Recognition of an archaeal AbrB-family protein by an antibody Fv

A surface built largely from loops poses an awkward chemical problem: its backbone groups and small polar side chains must find new partners when they give up water. The site considered here, on an AbrB/MazE/SpoVT family DNA-binding domain-containing protein from a Nitrososphaerota archaeon, also mixes charged residues with exposed proline and leucines. Nothing here is measured, as both structures and outcomes come from computational prediction.

Target: MTNEVLLETTVLSRGERTTVPQRVKELLKLRSTPGKLTKLLWTQEGDEIVVTRGTPQSSFMKTLLSSDGTAAVPKHVREALKLKWTPDKAERILWIQKGNKIIVARYTEVESHILA

Starting Fv: VH: QVQLQQSDAELVKPGASVKISCKASGYDFTDVDIHWVKQKPEQGLEWIGYIIMYDGFAKYNEKFKGKATLTADKSSSTAYMQLNSLTSEDSAVYFCKMGGFAYWGQGTTLTVSS VL: DIVMTQSQKFMSTSLGNRVSVTCKASQNIYNSLAWFQQKPGQSPKTLIYSADERFSGVPDRFTGSGSGTDFTLTINNVQSEDLAEYFCQQYYPSPLTFGGGTKLEIK

Modelled complex:
Amino acid sequence: MTNEVLLETTVLSRGERTTVPQRVKELLKLRSTPGKLTKLLWTQEGDEIVVTRGTPQSSFMKTLLSSDGTAAVPKHVREALKLKWTPDKAERILWIQKGNKIIVARYTEVESHILA
Amino acid sequence: QVQLQQSDAELVKPGASVKISCKASGYDFTDVDIHWVKQKPEQGLEWIGYIIMYDGFAKYNEKFKGKATLTADKSSSTAYMQLNSLTSEDSAVYFCKMGGFAYWGQGTTLTVSS
Amino acid sequence: DIVMTQSQKFMSTSLGNRVSVTCKASQNIYNSLAWFQQKPGQSPKTLIYSADERFSGVPDRFTGSGSGTDFTLTINNVQSEDLAEYFCQQYYPSPLTFGGGTKLEIK
């Protein structure tokens, strides 16, 4: 708990995509290259959704980091976090550094009320 | 050698539609996004949008929603941009490019003339 | 929308000189900036990406610098083939936006 840092809050946008925060790209060393798009790996560790970079494993969900810094949020992640895109409401995603891991969580209504 | 080959110049009348192609060669483009850019003579460059070749997800500059439609055929490594309801303001050179900053196609000149 | 400003529309220099083309973003874009060179009648060619990384095949006399909102393209030892227009572009976030361009003349 004492080593958890909220990095940024992003929204789930049309196409079930979200912005990957610049600080997350720095921490995961995601580099822009002129070639193929960088892959983001998503996995579930207990109750936490972890985002990482590295060699894919069969249990990892993979999405592409587009040139504009957005990525699709995998269906399993959206189900686990109860994230749904609608034109009327933008569900929000918390990006949290926990030790050496980047985790994502759903922004709750209680936190929305406090942050307003 | 990476190349983006665009379709030939078009001369069309107002109200028509046109479809510009951008064929990638020398590389497997499944995991890329293709961007489209408009350039008018003596004017700046405007970003139209991109399409991700793998899944066909397209994102548009708000200014071009309804004007442009982006599609992709990943089996032929070809991206397409359709421009609808053409007016003289659509006369420009249109480029495709790979990613936000990489290789550029040679451009396709569109002339809309009554 | 992020406005990219190139305040110098025209620059003139002599062969062998050093020139600097500037570009300012209306808000922090980190290092998500590219520089392009466009010669008359040609498509743009990428010079620099990530603010300071040279694209493949670009001579090392082209250097990019800056971060955040203020960026510079420096051309050392200007050559005759450098006669062109130079554009900056940000690519994070959308919509992607371009600077207005700087035309380099060689006297």

Numbering is sequential along each chain. Residues labelled VH or VL belong to the antibody, and each mutant is compared with the template, the best design so far.

VH Tyr50Met/Phe57Tyr with VL Tyr30Ile sends predicted affinity sharply down. In the template, VH Tyr50 hydrogen-bonds to the target's Ser66 and Asp68, VH Phe57 lies against its Arg17, and VL Tyr30 against its Gln22. Methionine lacks the hydroxyl for those bonds, but the mutant has no reliable modelled position, and no single mutation can be blamed.

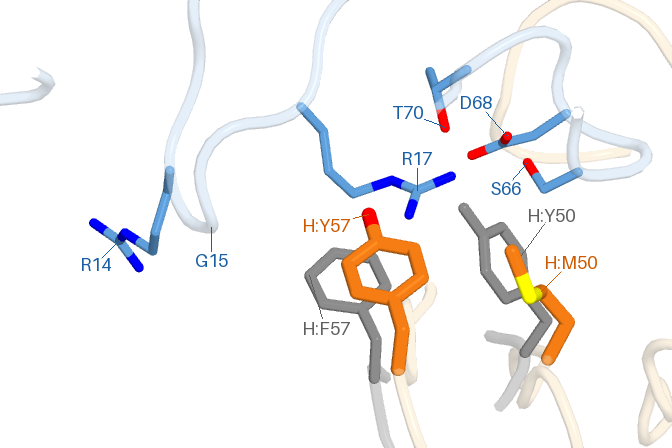
VH Phe57Tyr and Tyr50Met near the target's Arg17, Ser66 and Asp68, with old side chains gray, new ones orange and target residues blue. The close-ups each come from a single predicted structure, whose polar contacts are dashed; the text counts only contacts that most of the models share.

For VH Asp31Glu/Ala58Pro with VL Tyr49Trp, the result is a large loss of predicted binding. VH Asp31 originally touches the target's Lys36 and Leu64 and pairs backbone to backbone with its Leu37. VH Ala58 grazes the target's Arg14, and VL Tyr49 rests on its Pro34. With the new complex uncertain, the longer acid, rigid proline and larger ring all remain suspects.

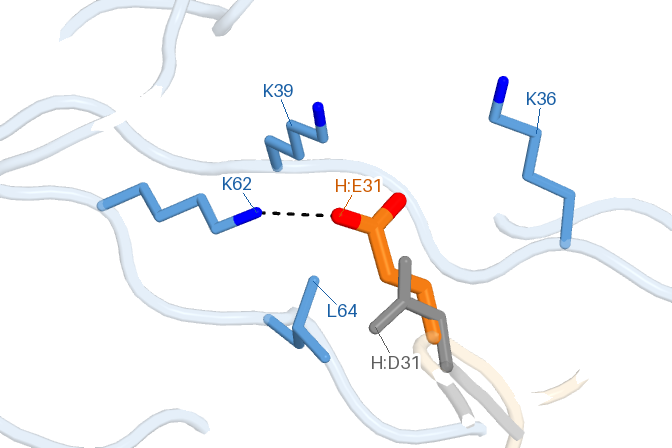
VH Asp31Glu near the target's Lys36, Lys39, Lys62 and Leu64.

VH Asp31Ala alone is a steep regression in computed binding and yields no dependable structure. Alanine could still make the backbone bond to the target's Leu37, so the side chain appears to matter, perhaps because its negative charge suits the nearby lysines.

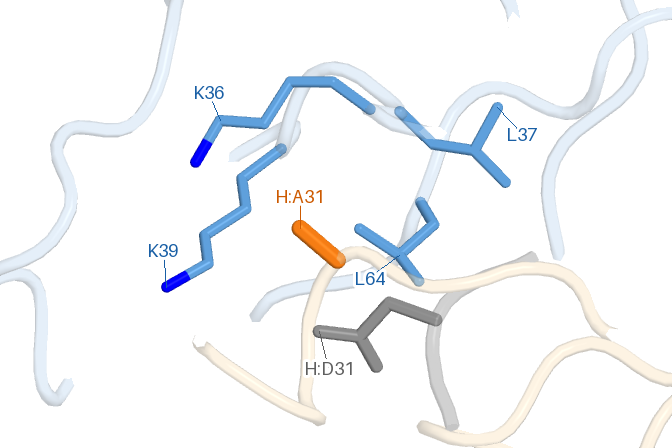
VH Asp31Ala near the target's Lys36, Leu37, Lys39 and Leu64.

The Fv carrying VH Phe57Tyr/Gly99Asp/Ala102Asp is predicted to bind far less well than the template, and cannot be placed with confidence. VH Gly99 originally skims the target's Ser67, and VH Ala102 meets its Pro34. Burying carboxylates there may be costly, although the hydroxyl added at VH 57 could also contribute.

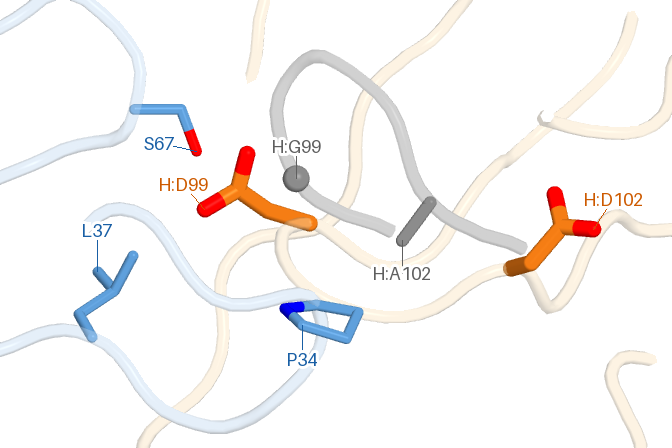
VH Gly99Asp and Ala102Asp, superposed on the template's pose, near the target's Pro34, Leu37 and Ser67.

With VL Tyr30Gln, the modelled hold on the target loosens. The tyrosine lies against the target's Gln22, and flexible glutamine may be a poor substitute for that flat surface. Its own contacts remain unresolved.

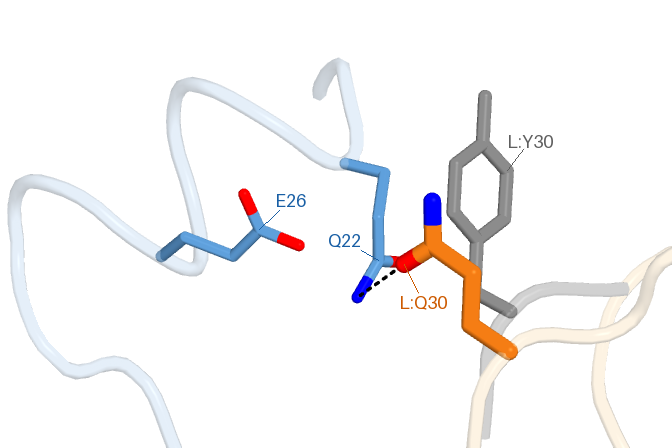
VL Tyr30Gln near the target's Gln22 and Glu26.

For VH Asp31Tyr, the predicted verdict is much worse binding, with no settled arrangement of the complex. A ring offers more surface to the target's Lys36 and Leu64, but that apparently cannot replace a compact acid.

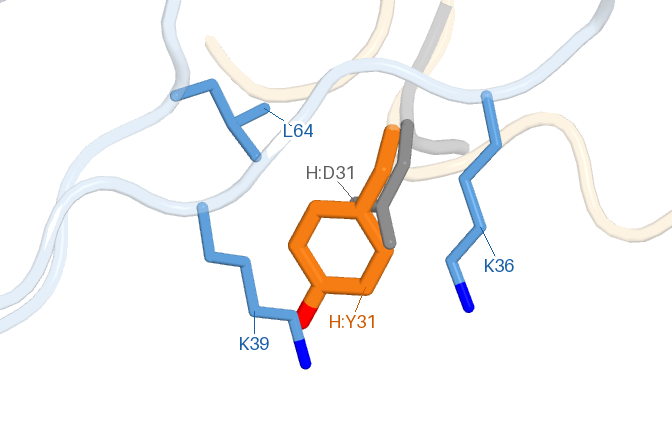
VH Asp31Tyr near the target's Lys36, Lys39 and Leu64.

VH Asp33Tyr/Phe101Val/Ala102Arg lowers computed affinity greatly. VH Asp33 normally touches the target's Leu37 and hydrogen-bonds to both side chain and backbone of its Ser67. VH Phe101 covers the target's Ser32, Thr33 and Pro34, with VH Ala102 also on that proline. Both patches are plausibly disturbed, but no trustworthy structure emerges to show how.

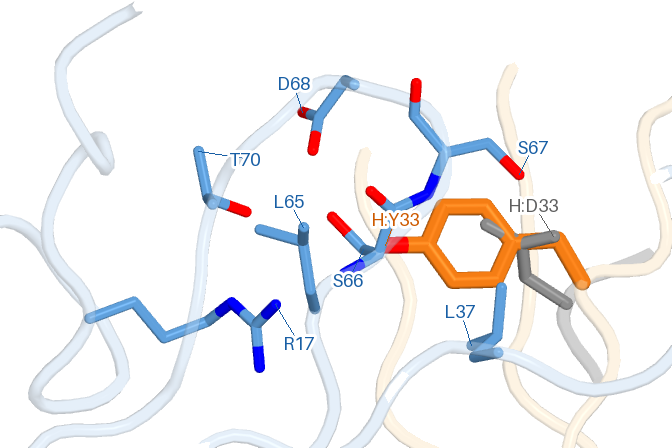
VH Asp33Tyr, superposed on the template's pose, near the target's Leu37, Ser66, Ser67 and Asp68.

For VH Val32Tyr/Asp33Glu/Ala58Thr, predicted binding is about level with the template. VH Tyr32 presses on the target's Gly35 and Lys36, which valine only brushes. VH Glu33 keeps the bonds to the target's Ser67 and adds one to Ser66, while the VH Thr58 backbone bonds to its Arg14. However, VH Tyr27 lets go of the target's Lys36, and VH Gly100 of its Ser67, so gains and losses may cancel. The template stays.

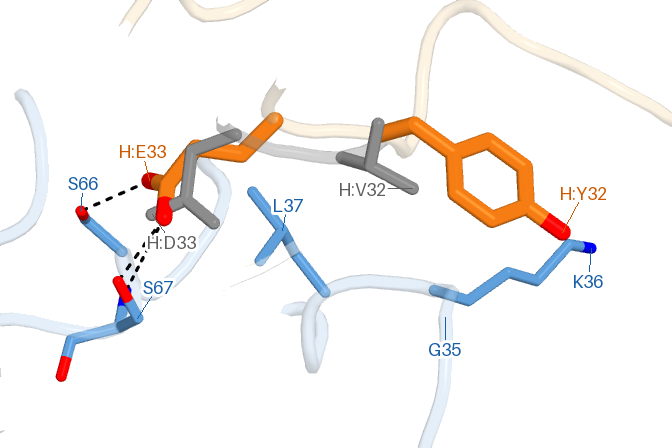
VH Asp33Glu and Val32Tyr near the target's Gly35, Lys36, Ser66 and Ser67.

VH Asp31Trp is a major setback in modelled binding and has no credible placement beside the target's Lys36 and Leu64. Small and large neutral residues now fare alike here, suggesting a need for charge. The earlier glutamate, made alongside other mutations, leaves open whether length matters too.

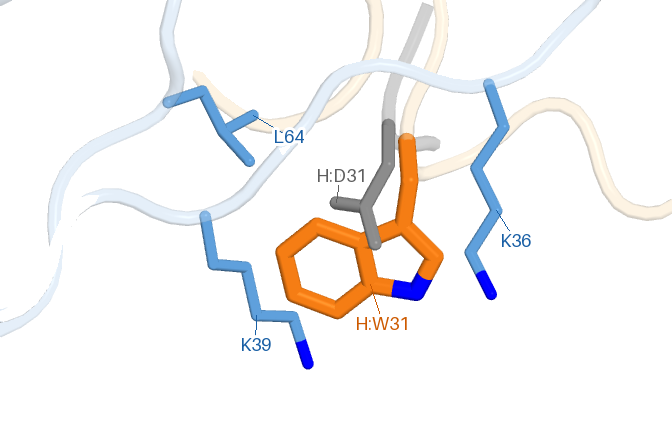
VH Asp31Trp near the target's Lys36, Lys39 and Leu64.

The mutant bearing VH Ile52Leu/Tyr103Arg with VL Tyr49Ala falls far short of the template in predicted binding. VH Ile52 only skirts the target's Arg17, Leu64 and Ser66, and VH Tyr103 makes no consistent contact. Stripping the VL ring from the target's Pro34 is one possible cause, but the mutations are not separated and the new geometry is uncertain.

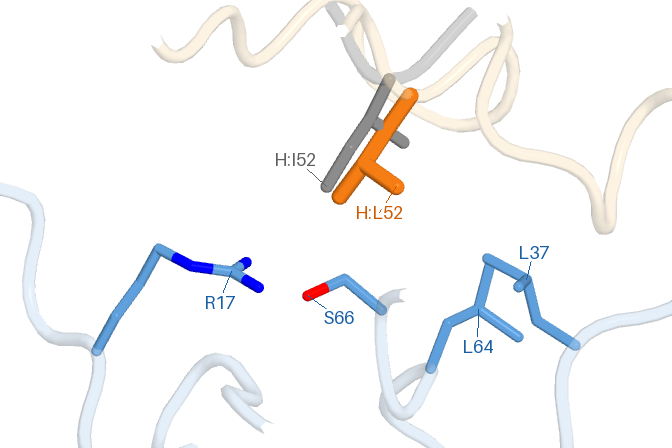
VH Ile52Leu near the target's Arg17, Leu37, Leu64 and Ser66.

With VH Asp33Glu alone, the predicted grip tightens. Glutamate preserves the contact with the target's Leu37 and both bonds to its Ser67, and the extra methylene seems to bring Ser66 within reach. VH His35 also bonds to that Ser67, while VH Gly100 ceases to. The two companion mutations tried earlier apparently offset this benefit. This mutant becomes the template.

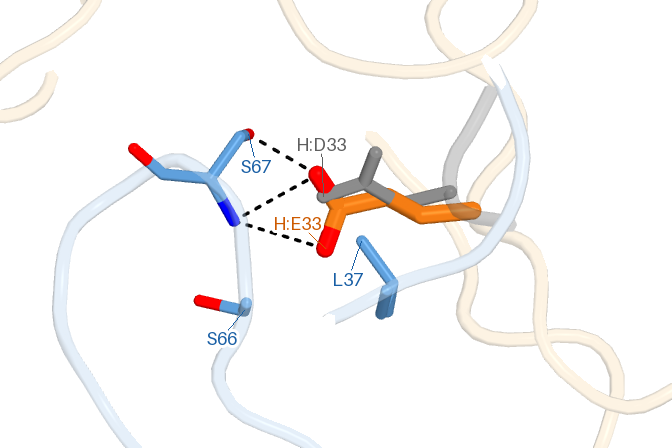
VH Asp33Glu near the target's Leu37, Ser66 and Ser67.

For VL Ser32Trp, the computed verdict is greatly improved binding. The serine has no stable contact, whereas tryptophan hydrogen-bonds to the target's Gln22 and lies against its Lys25. Indole probably suits this helix because it combines an NH donor with a broad face for lysine's aliphatic chain. The backbone bond from VH Gly100 to the target's Ser67 also returns. The tryptophan joins VH Glu33 in the template.

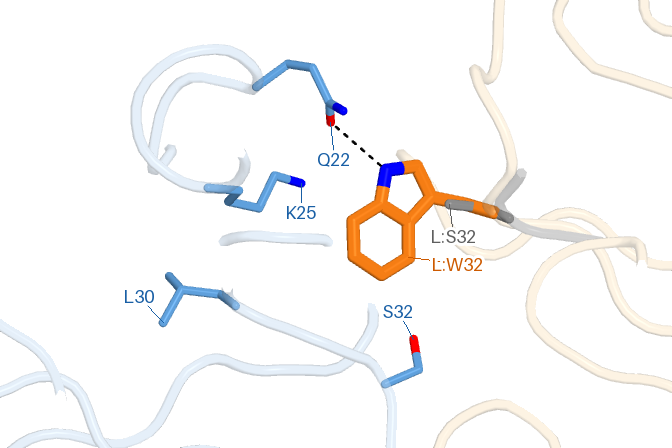
VL Ser32Trp near the target's Gln22, Lys25, Leu30 and Ser32.

VH Tyr50Gln with VL Ser50Tyr/Tyr91Phe drives predicted affinity far down. VH Gln50 bonds to the target's Ser66 but gives up the tyrosine's packing there and its bond to Asp68. VL Tyr50 reaches the target's Arg31 and Ser32 backbone, while VL 91 stays marginal. VH Asp31 also loses a salt bridge to the target's Lys62. The new contacts seem not to repay these combined losses.

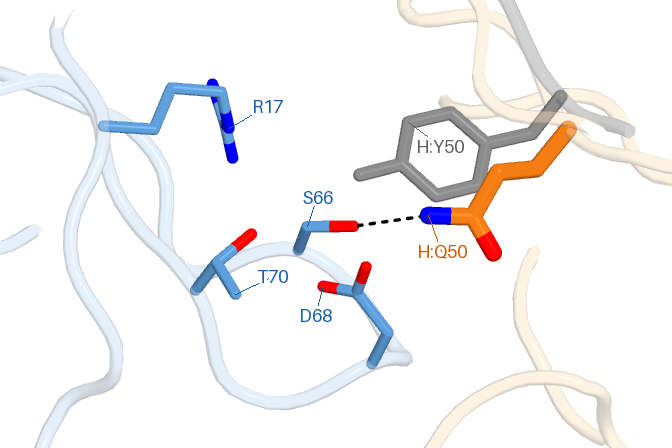
VH Tyr50Gln near the target's Arg17, Ser66, Asp68 and Thr70.

For VL Leu96Ile, the result is a large deficit in predicted binding. Leucine just reaches the target's Asp68, and isoleucine its Ser67, so direct contacts explain little. Moving the branch point may disturb neighbouring loops, since VH Gly100 loses its bond to that serine.

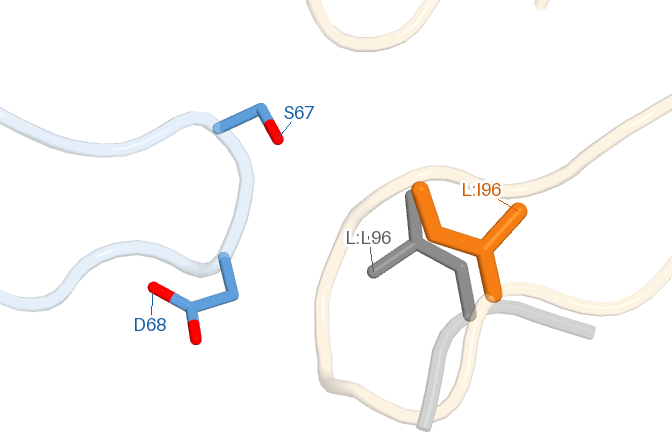
VL Leu96Ile near the target's Ser67 and Asp68.

VH Phe101Ile is a step back in computed binding. Phenylalanine spans the target's Ser32, Thr33 and Pro34, whereas isoleucine merely grazes the serine. A new bond from VL Tyr91 to that serine does not compensate, suggesting that this loop needs a ring's breadth as well as its hydrophobicity.

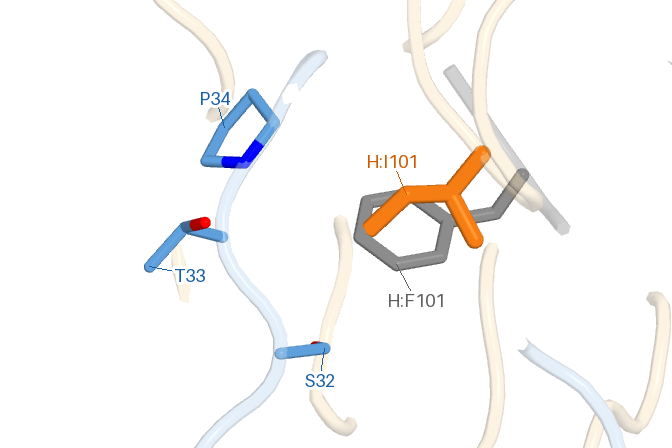
VH Phe101Ile near the target's Ser32, Thr33 and Pro34.

The Fv with VH Tyr27Phe roughly matches the template in predicted binding. Either ring sits against the target's Gly35 and Lys36, so the hydroxyl seems dispensable in this setting. The template keeps its tyrosine.

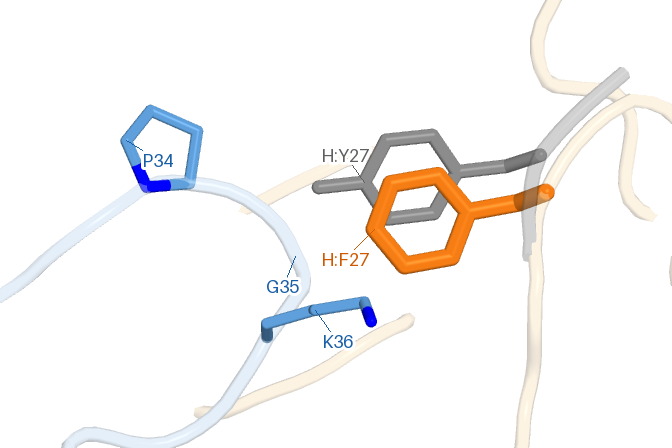
VH Tyr27Phe near the target's Pro34, Gly35 and Lys36.

With VH Thr30Asp/Val32Ile/Gly56Leu, the modelled hold strengthens. VH 30 shifts its light contact from the target's Lys36 to Leu64, VH 32 trades packing on Lys36 for glancing contact with Gly35 and Leu37, and VH 56 stays clear of the target. VH Tyr27 gains a bond to the backbone of the target's Pro34, but VH Asp28 loses its salt bridge to Lys36. These contacts do not readily explain the gain, and all three mutations are retained without individual credit.

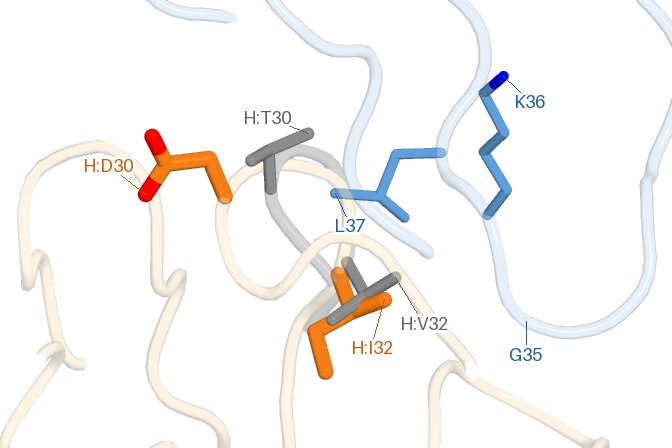
VH Val32Ile and Thr30Asp near the target's Gly35, Lys36 and Leu37.

The best design therefore carries VH Thr30Asp/Val32Ile/Asp33Glu/Gly56Leu and VL Ser32Trp. It is predicted to bind far better than the starting Fv, through a confidently modelled interface.

Final Fv: VH: QVQLQQSDAELVKPGASVKISCKASGYDFDDIEIHWVKQKPEQGLEWIGYIIMYDLFAKYNEKFKGKATLTADKSSSTAYMQLNSLTSEDSAVYFCKMGGFAYWGQGTTLTVSS VL: DIVMTQSQKFMSTSLGNRVSVTCKASQNIYNWLAWFQQKPGQSPKTLIYSADERFSGVPDRFTGSGSGTDFTLTINNVQSEDLAEYFCQQYYPSPLTFGGGTKLEIK

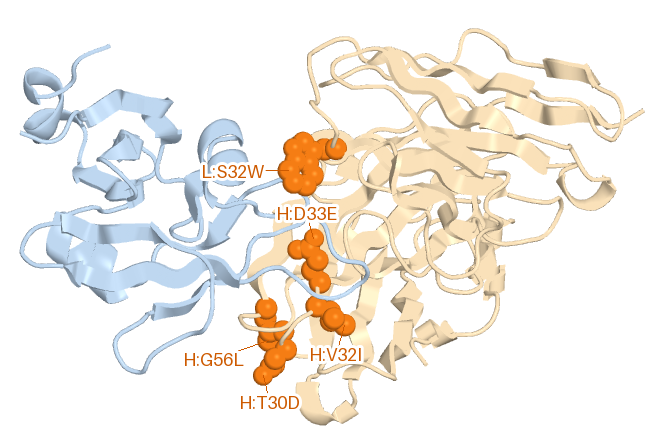
The final complex, with the target pale blue, the Fv pale orange and the mutated side chains as orange spheres.

The predictions favor acids and rings in particular places. Aspartate at VH 31 suits the target's lysine-rich patch around Lys36, and glutamate at VH 33 suits its Ser66 and Ser67. The target's Asp68 is met by VH Tyr50, VH Lys59 and VL Ser94, although their separate contributions are untested. Aromatic faces are favored elsewhere: VL Trp32 and Tyr30 against the target's Gln22 helix, VH Phe101 over its Pro34 loop alongside VL Tyr49 and Phe55, and tyrosine or phenylalanine at VH 27.

The predictions disfavor neutral replacements at VH 31, removal of the rings at VH 101 or VL 30, and even an isomeric swap at VL 96. More tentatively, since they appear only in combinations, they discourage losing VH Tyr50 or putting charge at VH 99 and 102.